User: What surface does this nanobody cover on its target, a secretion system C-terminal sorting domain-containing protein from the Bacteroidota/Chlorobiota group?

Target, possibly one domain of the protein: MLPKEFALEQNYPNPFNPITTIKYDLPVDSRVSLVVFNILGQEVVMLANGEQKAGYRSVEWNASNVASGVYFYRLEACNFTSVKKLLLLR

Starting nanobody: QVQLVETGGGLVQPGGSLRLSCTASGFTSPYTIMNWVRQAPGKGLEWLSSIDSLDGEKLYADSVKGRFTISRDNAKNTLYLQMNSLQPDDTAVYFCAKVDIDYSGNLYAYWGQGTQVTVSS

Predicted complex (target, then binder):
């Protein structure tokens, strides 16, 4: 069963230490970019980059090598863009 | 262009209190996160606290929770950090930082020059 619309979920767990899961919905096959940024605006990691089939998608971020703080994750899929914040408490 | 100016640093005895201010000027994004970070001598940057412009959510690092309070005065466009029960290891340069997120999902980060806080007998 396919999702009816694009969506980006809040990561879980949040706060997290040091692993969290980010879920997102693709109603159609999409070129996807999922990137995490720090409060300096720097890209920390690219969790997804490329073509993905329509469906309910999930990716983990293991943040063992970065400091506690607020981070932002941005999903870009087709014309859909969404940004949410997450909190790493190590 | 966004400019951030911190004030309120200084020398204080252990157990003392200080209130830092950060005045922002320039263009305002519809979604912004205001942050306090610090850098102790010879150390890296340490995130302390954030406030979310949309819902007013306040977040704290475990090292300062219960002692530090973030707040903001929208009328004065000023961010505050109330610091209580200060200890020598709170000695650092304290920076105000701002992340703006535009309607296209672009992130823009801005920093102040910092204000020195010294906790010493």
């Amino acid at each position: 069963m396919l999702p009816k619309e694009f969506a980006l979920e809040q990561n879980y767990p949040n706060p997290f230490n040091p692993i969290t899961t980010i879920k997102y919905d693709l109603p159609v096959d999409s070129r996807v970019s999922l990137v995490v940024f720090n409060i300096l605006g720097q890209e920390v990691v690219m969790l997804a980059n490329g073509e993905q089939k329509a469906g309910y998608r999930s990716v983990e971020w293991n943040a063992s090598n970065v400091a506690s703080g607020v981070y932002f994750y941005r999903l870009e899929a087709c014309n859909f863009t969404s940004v949410k914040k997450l909190l790493l408490l190590r | 262009q966004v400019q951030l100016v911190e004030t309120g640093g200084g020398l204080v005895q252990p157990g003392g209190s200080l209130r830092l201010s950060c005045t922002a000027s320039g263009f305002t994004s519809p979604y912004t996160i205001m942050n306090w970070v610090r850098q102790a001598p010879g150390k890296g940057l340490e995130w302390l606290s954030s406030i979310d412009s949309l819902d007013g959510e306040k977040l704290y690092a475990d090292s300062v929770k219960g002692r530090f309070t973030i707040s903001r005065d929208n009328a004065k466009n000023t961010l505050y950090l109330q610091m209580n029960s200060l200890q020598p290891d709170d000695t650092a340069v304290y920076f105000c930082a701002k992340v703006d997120i535009d309607y296209s999902g672009n992130l823009y980060a801005y920093w102040g020059q910092g204000t020195q806080v010294t906790v010493s007998s």

Advisor: It covers a strand surface and the adjoining loops. The target offers hydrophobic F37, V70, F72, V83 and L87 on the strands, I39 and L40 in a loop, and positive charges at R74 and K85. Numbering is sequential along each chain and follows no antibody scheme. All structures and binding effects here are computed, not measured.

User: Taking the starting nanobody as the template, what does S104G do?

Advisor: The mutant ranks about the same, so the template stays. Binder position 104, in CDR3, only grazes target T81 as either serine or glycine. Binder W111 picks up a contact with target I39, without evident benefit.

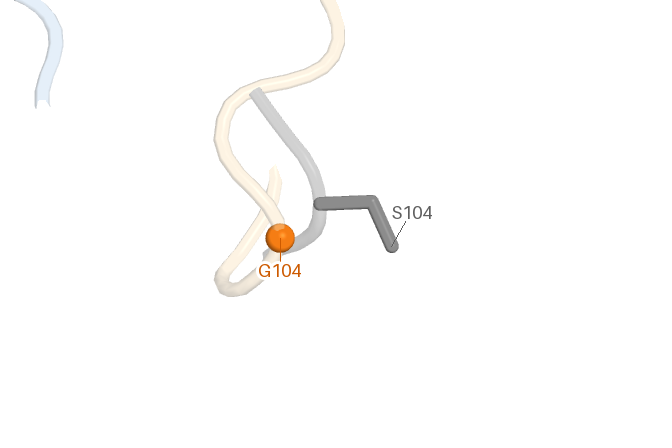
Binder S104G, with the old residue in gray and the new in orange; target residues, blue in other close-ups, are too distant to be drawn. The close-ups each come from a single predicted structure, whose polar contacts are dashed; the text follows the consensus of the predictions, so the two can differ.

User: What about I33V in CDR1?

Advisor: The modelled interaction gets stronger, and this mutant becomes the template. Both isoleucine and valine rest against target F72. Valine, one carbon smaller, may fit more comfortably beside the ring, but the contacts alone do not explain the gain.

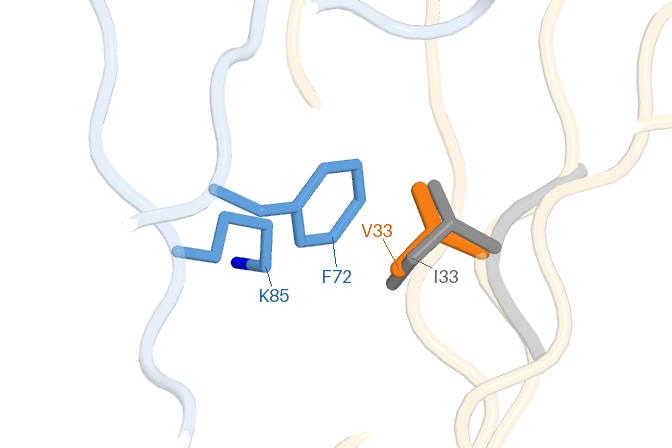
Binder I33V with target F72 and K85.

User: And S104G on the template carrying V33?

Advisor: It is predicted to be harmless, but brings no gain and is not kept. Either residue again just brushes target T81, suggesting that the serine hydroxyl contributes little.

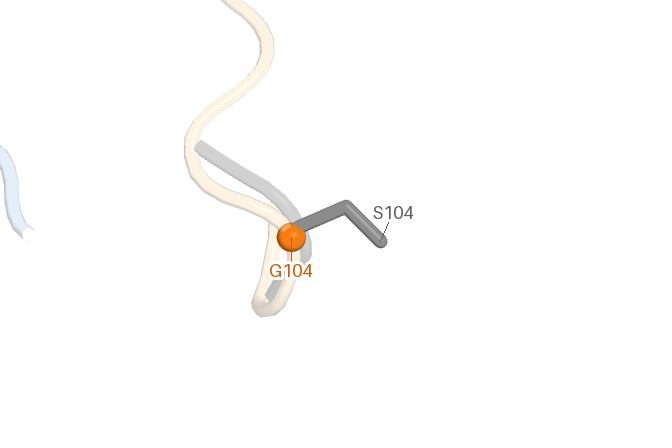
Binder S104G, with no target residue near enough to draw.

User: How does the framework mutation W47L fare?

Advisor: It ranks far worse. In the template, binder W47 lies across target G69, V70 and L87, whereas the mutant cannot be placed reliably on the target. Leucine is hydrophobic too, but probably cannot cover this patch as the broad indole ring does.

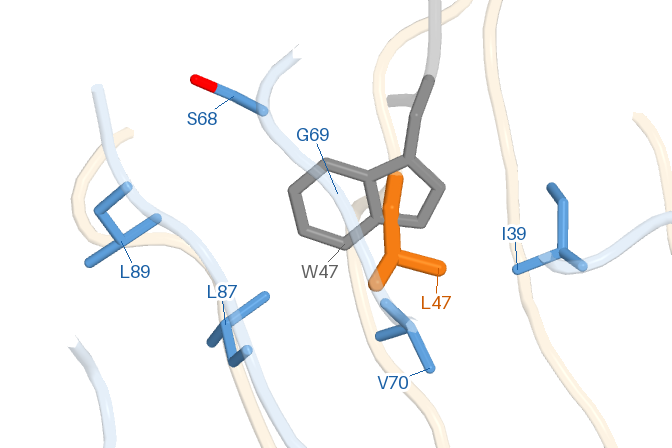
Binder W47L with target I39, S68, G69, V70, L87 and L89.

User: What happens with D52I/S104R/G105E?

Advisor: The combination is predicted to diminish binding sharply, leaving no dependable pose. In the template, binder D52 in CDR2 lies against target K85 and forms a salt bridge with it, while the backbone of binder G105 in CDR3 hydrogen-bonds to target R74. Losing the salt bridge is a plausible cause, though the three mutations cannot be separated here.

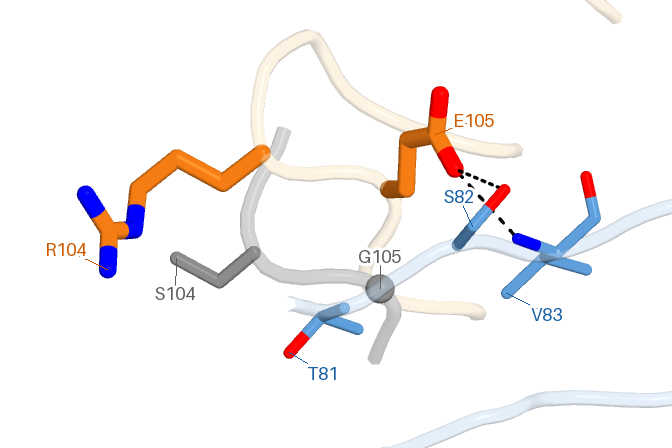
Binder G105E and S104R with target T81, S82 and V83.

User: What does D52W do alone?

Advisor: The modelled interaction gets much weaker, and the binder's placement becomes uncertain. Tryptophan cannot replace aspartate's charge pairing with target K85, and its bulk may also be hard to accommodate.

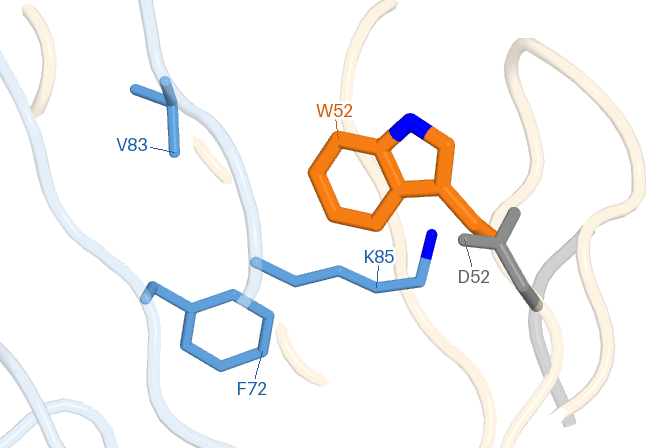
Binder D52W with target F72, V83 and K85.

User: How about D52K/S104N/L107A?

Advisor: This mutant ranks far below the template and has no convincing pose. Lysine at binder position 52 would put a positive charge near target K85. Alanine would remove most of the side chain with which binder L107, in CDR3, touches target F37, F72 and V83. Either could hurt, but no mutation is isolated.

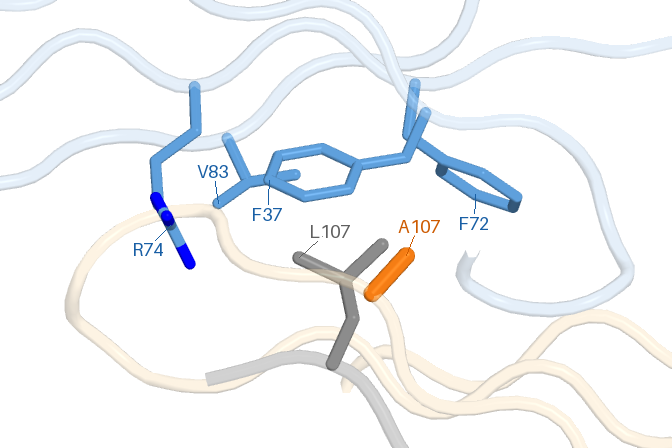
Binder L107A, laid onto the earlier design's pose, with target F37, F72, R74 and V83.

User: What is the effect of A109Q in CDR3?

Advisor: It is predicted to be very harmful. The small methyl group of binder A109 sits against target L40, and with glutamine no reliable complex emerges. There may be too little room beside this target loop for a long polar side chain.

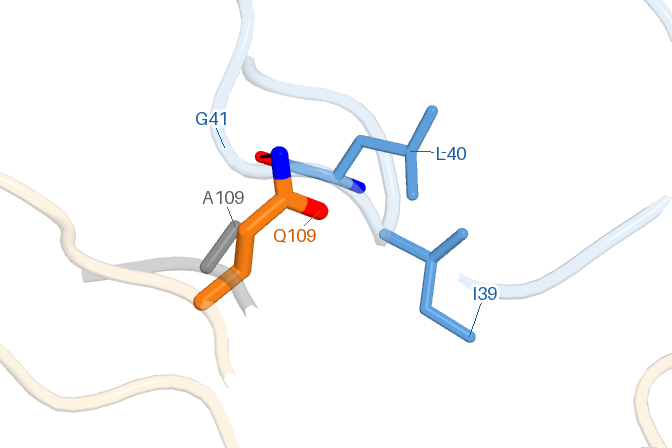
Binder A109Q with target I39, L40 and G41.

User: And S104G/G105M/A109D?

Advisor: Predicted binding falls steeply, with no trustworthy pose to inspect. Aspartate at binder position 109 would press a charge against hydrophobic target L40, which makes it a suspect. S104G alone is neutral, but methionine at binder position 105, where the backbone bonds to target R74, may share the blame.

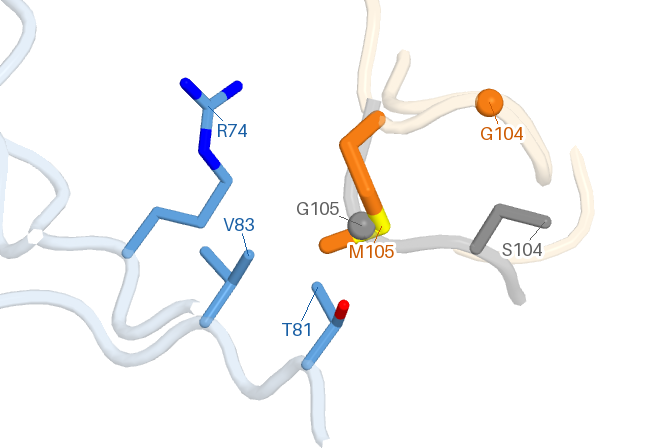
Binder G105M and S104G with target R74, T81 and V83.

User: How does D52N compare with the template?

Advisor: It ranks far worse, and its position on the target is unresolved. Asparagine is nearly the same size and shape as aspartate but cannot form a salt bridge with target K85. That points to the negative charge as the feature that matters.

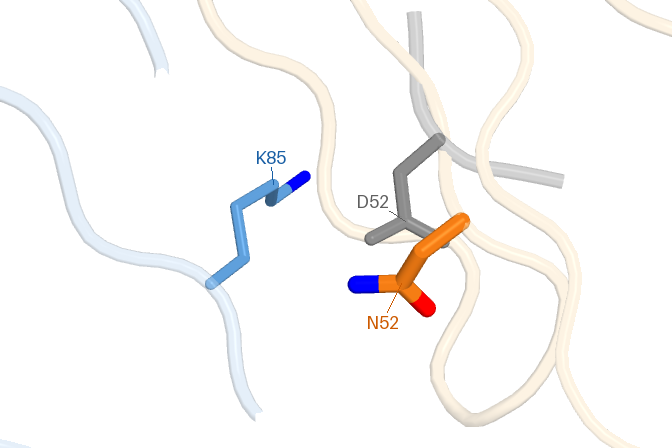
Binder D52N with target K85.

User: What comes of S50L/D52Y/N106S?

Advisor: The modelled interaction gets far weaker, with no clear docking arrangement. In the template, binder S50 in CDR2 only skims target V70, and binder N106 in CDR3 hardly reaches target R74. Tyrosine removes the charge facing target K85, which could suffice, although the other mutations may contribute.

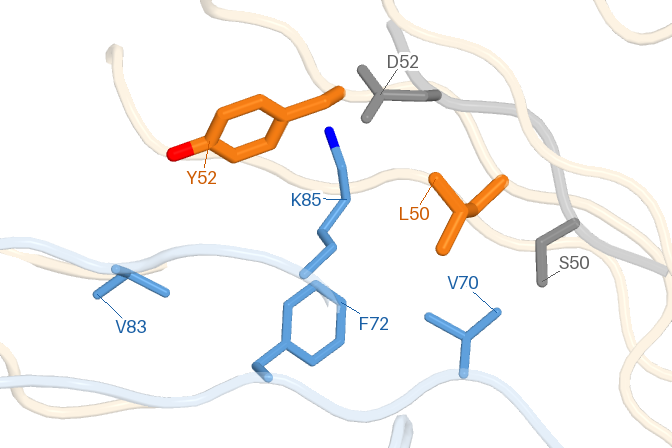
Binder D52Y and S50L with target V70, F72, V83 and K85.

User: What does G105V do?

Advisor: Predicted binding is essentially unchanged, so the template keeps glycine. Valine preserves the backbone hydrogen bond to target R74 and adds packing against target T81, S82 and V83. There appears to be room for a side chain here, but the added contact brings no clear advantage.

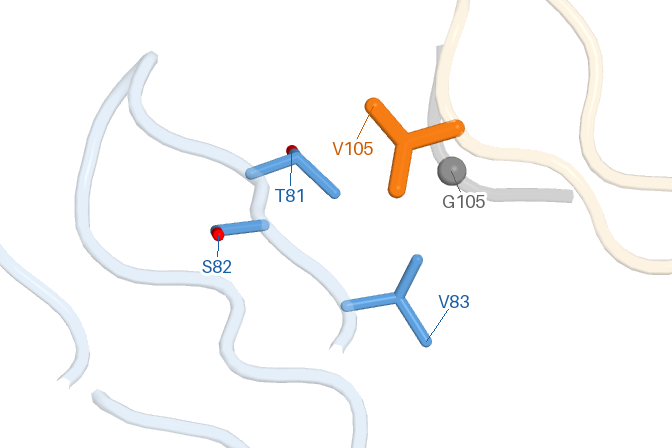
Binder G105V with target T81, S82 and V83.

User: And its neighbour, N106E?

Advisor: It ranks level with the template and is not carried forward. Glutamate turns a marginal contact with target R74 into a salt bridge. The cost of drawing charged groups away from water may cancel their attraction.

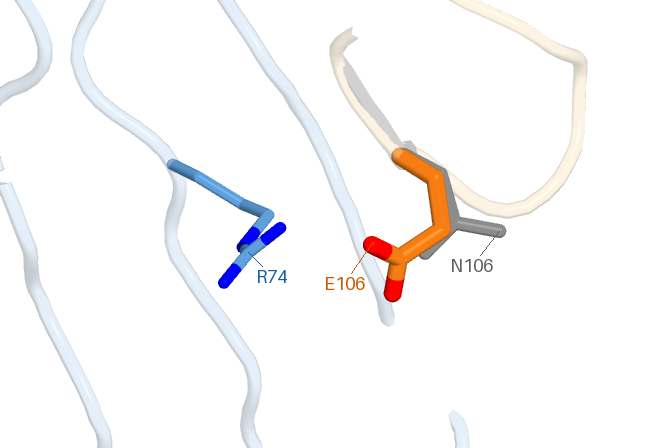
Binder N106E with target R74.

User: What about D52I by itself?

Advisor: It is predicted to diminish binding greatly. Isoleucine gives up the salt bridge to target K85 and settles against target V70, and the pose shifts. Binder D55 now pairs with target K85, binder V33 reaches target I39, and binder N35 moves from target I39 to L40. Binder W47 loses target G69 and V70. The new contacts apparently do not make up for the lost ones.

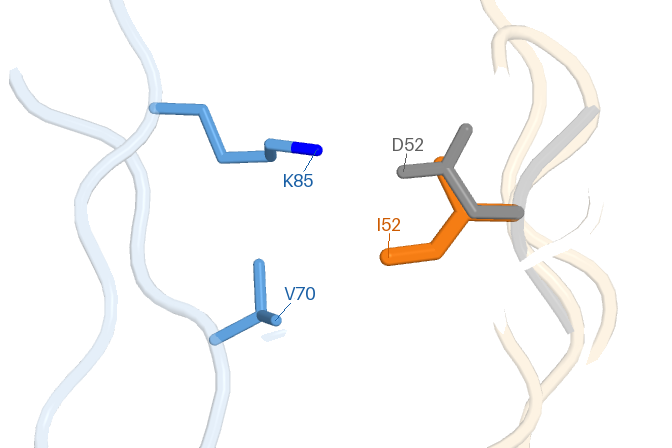
Binder D52I, with the old binder laid onto the new pose, beside target V70 and K85.

User: How does W47G fare?

Advisor: The mutant ranks far worse and yields no credible pose. Glycine removes the whole side chain that covers target G69, V70 and L87. Together with W47L, this suggests that the patch needs a large, flat partner.

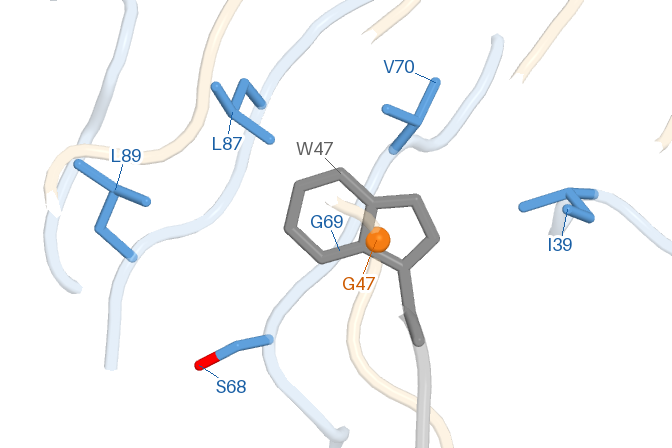
Binder W47G with target I39, S68, G69, V70, L87 and L89.

User: What happens with L54I/S104G/A109G?

Advisor: The combination is predicted to boost binding, and all three mutations enter the template. Binder position 54, in CDR2, has no steady target contact before or after, and binder position 104 still only grazes target T81. Binder G109 trades alanine's packing against target L40 for a hydrogen bond between the two backbones.

Binder L107 also gains target G41, while binder D52 loses its packing against target K85 but keeps the salt bridge. Removing the methyl group may let CDR3 approach the target loop more closely, though no mutant tests A109G alone.

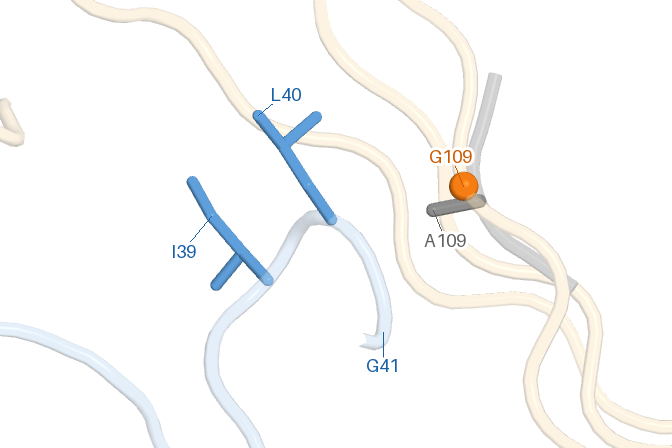
Binder A109G with target I39, L40 and G41.

User: What if serine returns, with G104S?

Advisor: The modelled interaction is about as strong as before, and the template retains G104. Contact with target T81 stays marginal, and binder V99 loses its contact with target I39 at no evident cost. The preceding gain therefore probably comes from A109G, L54I or both.

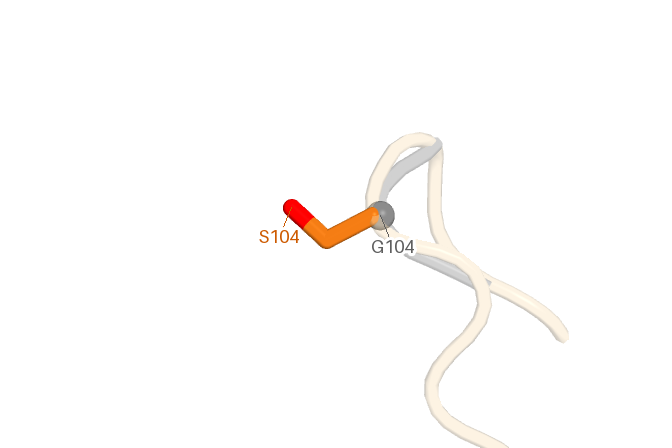
Binder G104S, with no target residue close enough to show.

User: What does Y31W in CDR1 do?

Advisor: It is predicted to be helpful and joins the template. Tyrosine only brushes target F72 and K85, whereas tryptophan lies against target F72, V83, K84 and K85. Its larger ring system probably spans this strand surface better, where even lysines offer nonpolar stretches to pack against.

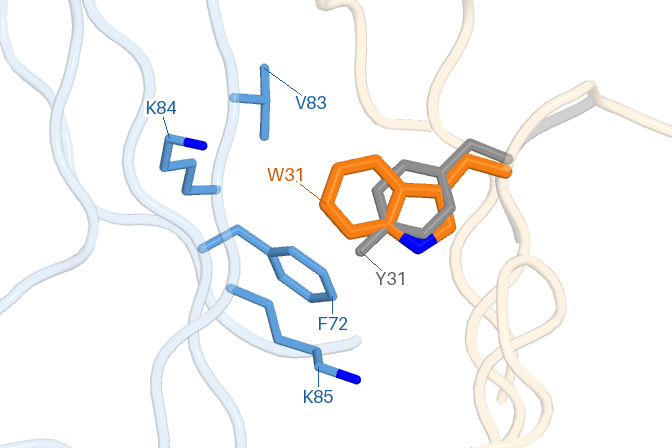
Binder Y31W with target F72, V83, K84 and K85.

User: Which design ranks best overall?

Advisor: The nanobody carrying Y31W/I33V/L54I/S104G/A109G. It ranks far better than the start, and its interface is predicted with confidence.

Its sequence is: QVQLVETGGGLVQPGGSLRLSCTASGFTSPWTVMNWVRQAPGKGLEWLSSIDSIDGEKLYADSVKGRFTISRDNAKNTLYLQMNSLQPDDTAVYFCAKVDIDYGGNLYGYWGQGTQVTVSS

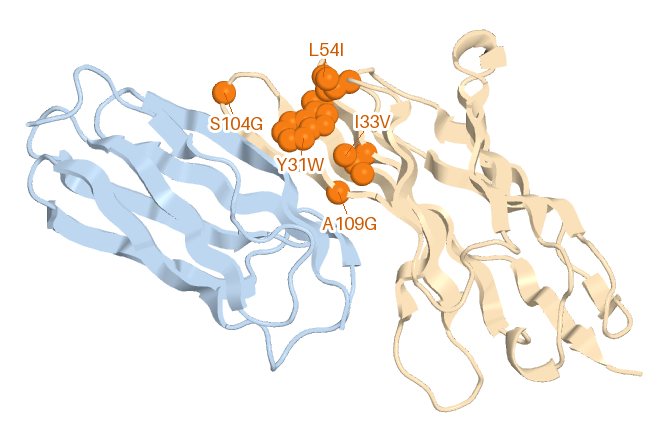
The whole final complex, with the target in pale blue, the binder in pale orange and the side chains that differ from the start as orange spheres.

User: So what does this target want from a binder?

Advisor: The predictions favor broad hydrophobic coverage of the strands, with a well-placed negative charge. That means tryptophan at binder position 47 over target G69, V70 and L87, tryptophan at binder position 31 over target F72 and V83 to K85, and a compact valine at binder position 33 beside target F72. The charge comes from binder D52, facing target K85. At binder position 109 they favor a very small residue, with glycine allowing a backbone hydrogen bond to target L40.

Binder V99, I101 and L107 complete the cover around target F72, binder N35 and W111 meet target I39 and L40, and binder E57 and L59 meet target K85 and L87. None of these is tested by a single mutation.

The predictions argue against shrinking binder W47, replacing binder D52 even with asparagine, or putting a long polar side chain at binder position 109. Binder positions 104 to 106 tolerate the single mutations tried, but neither extra packing nor an added salt bridge there improves predicted binding.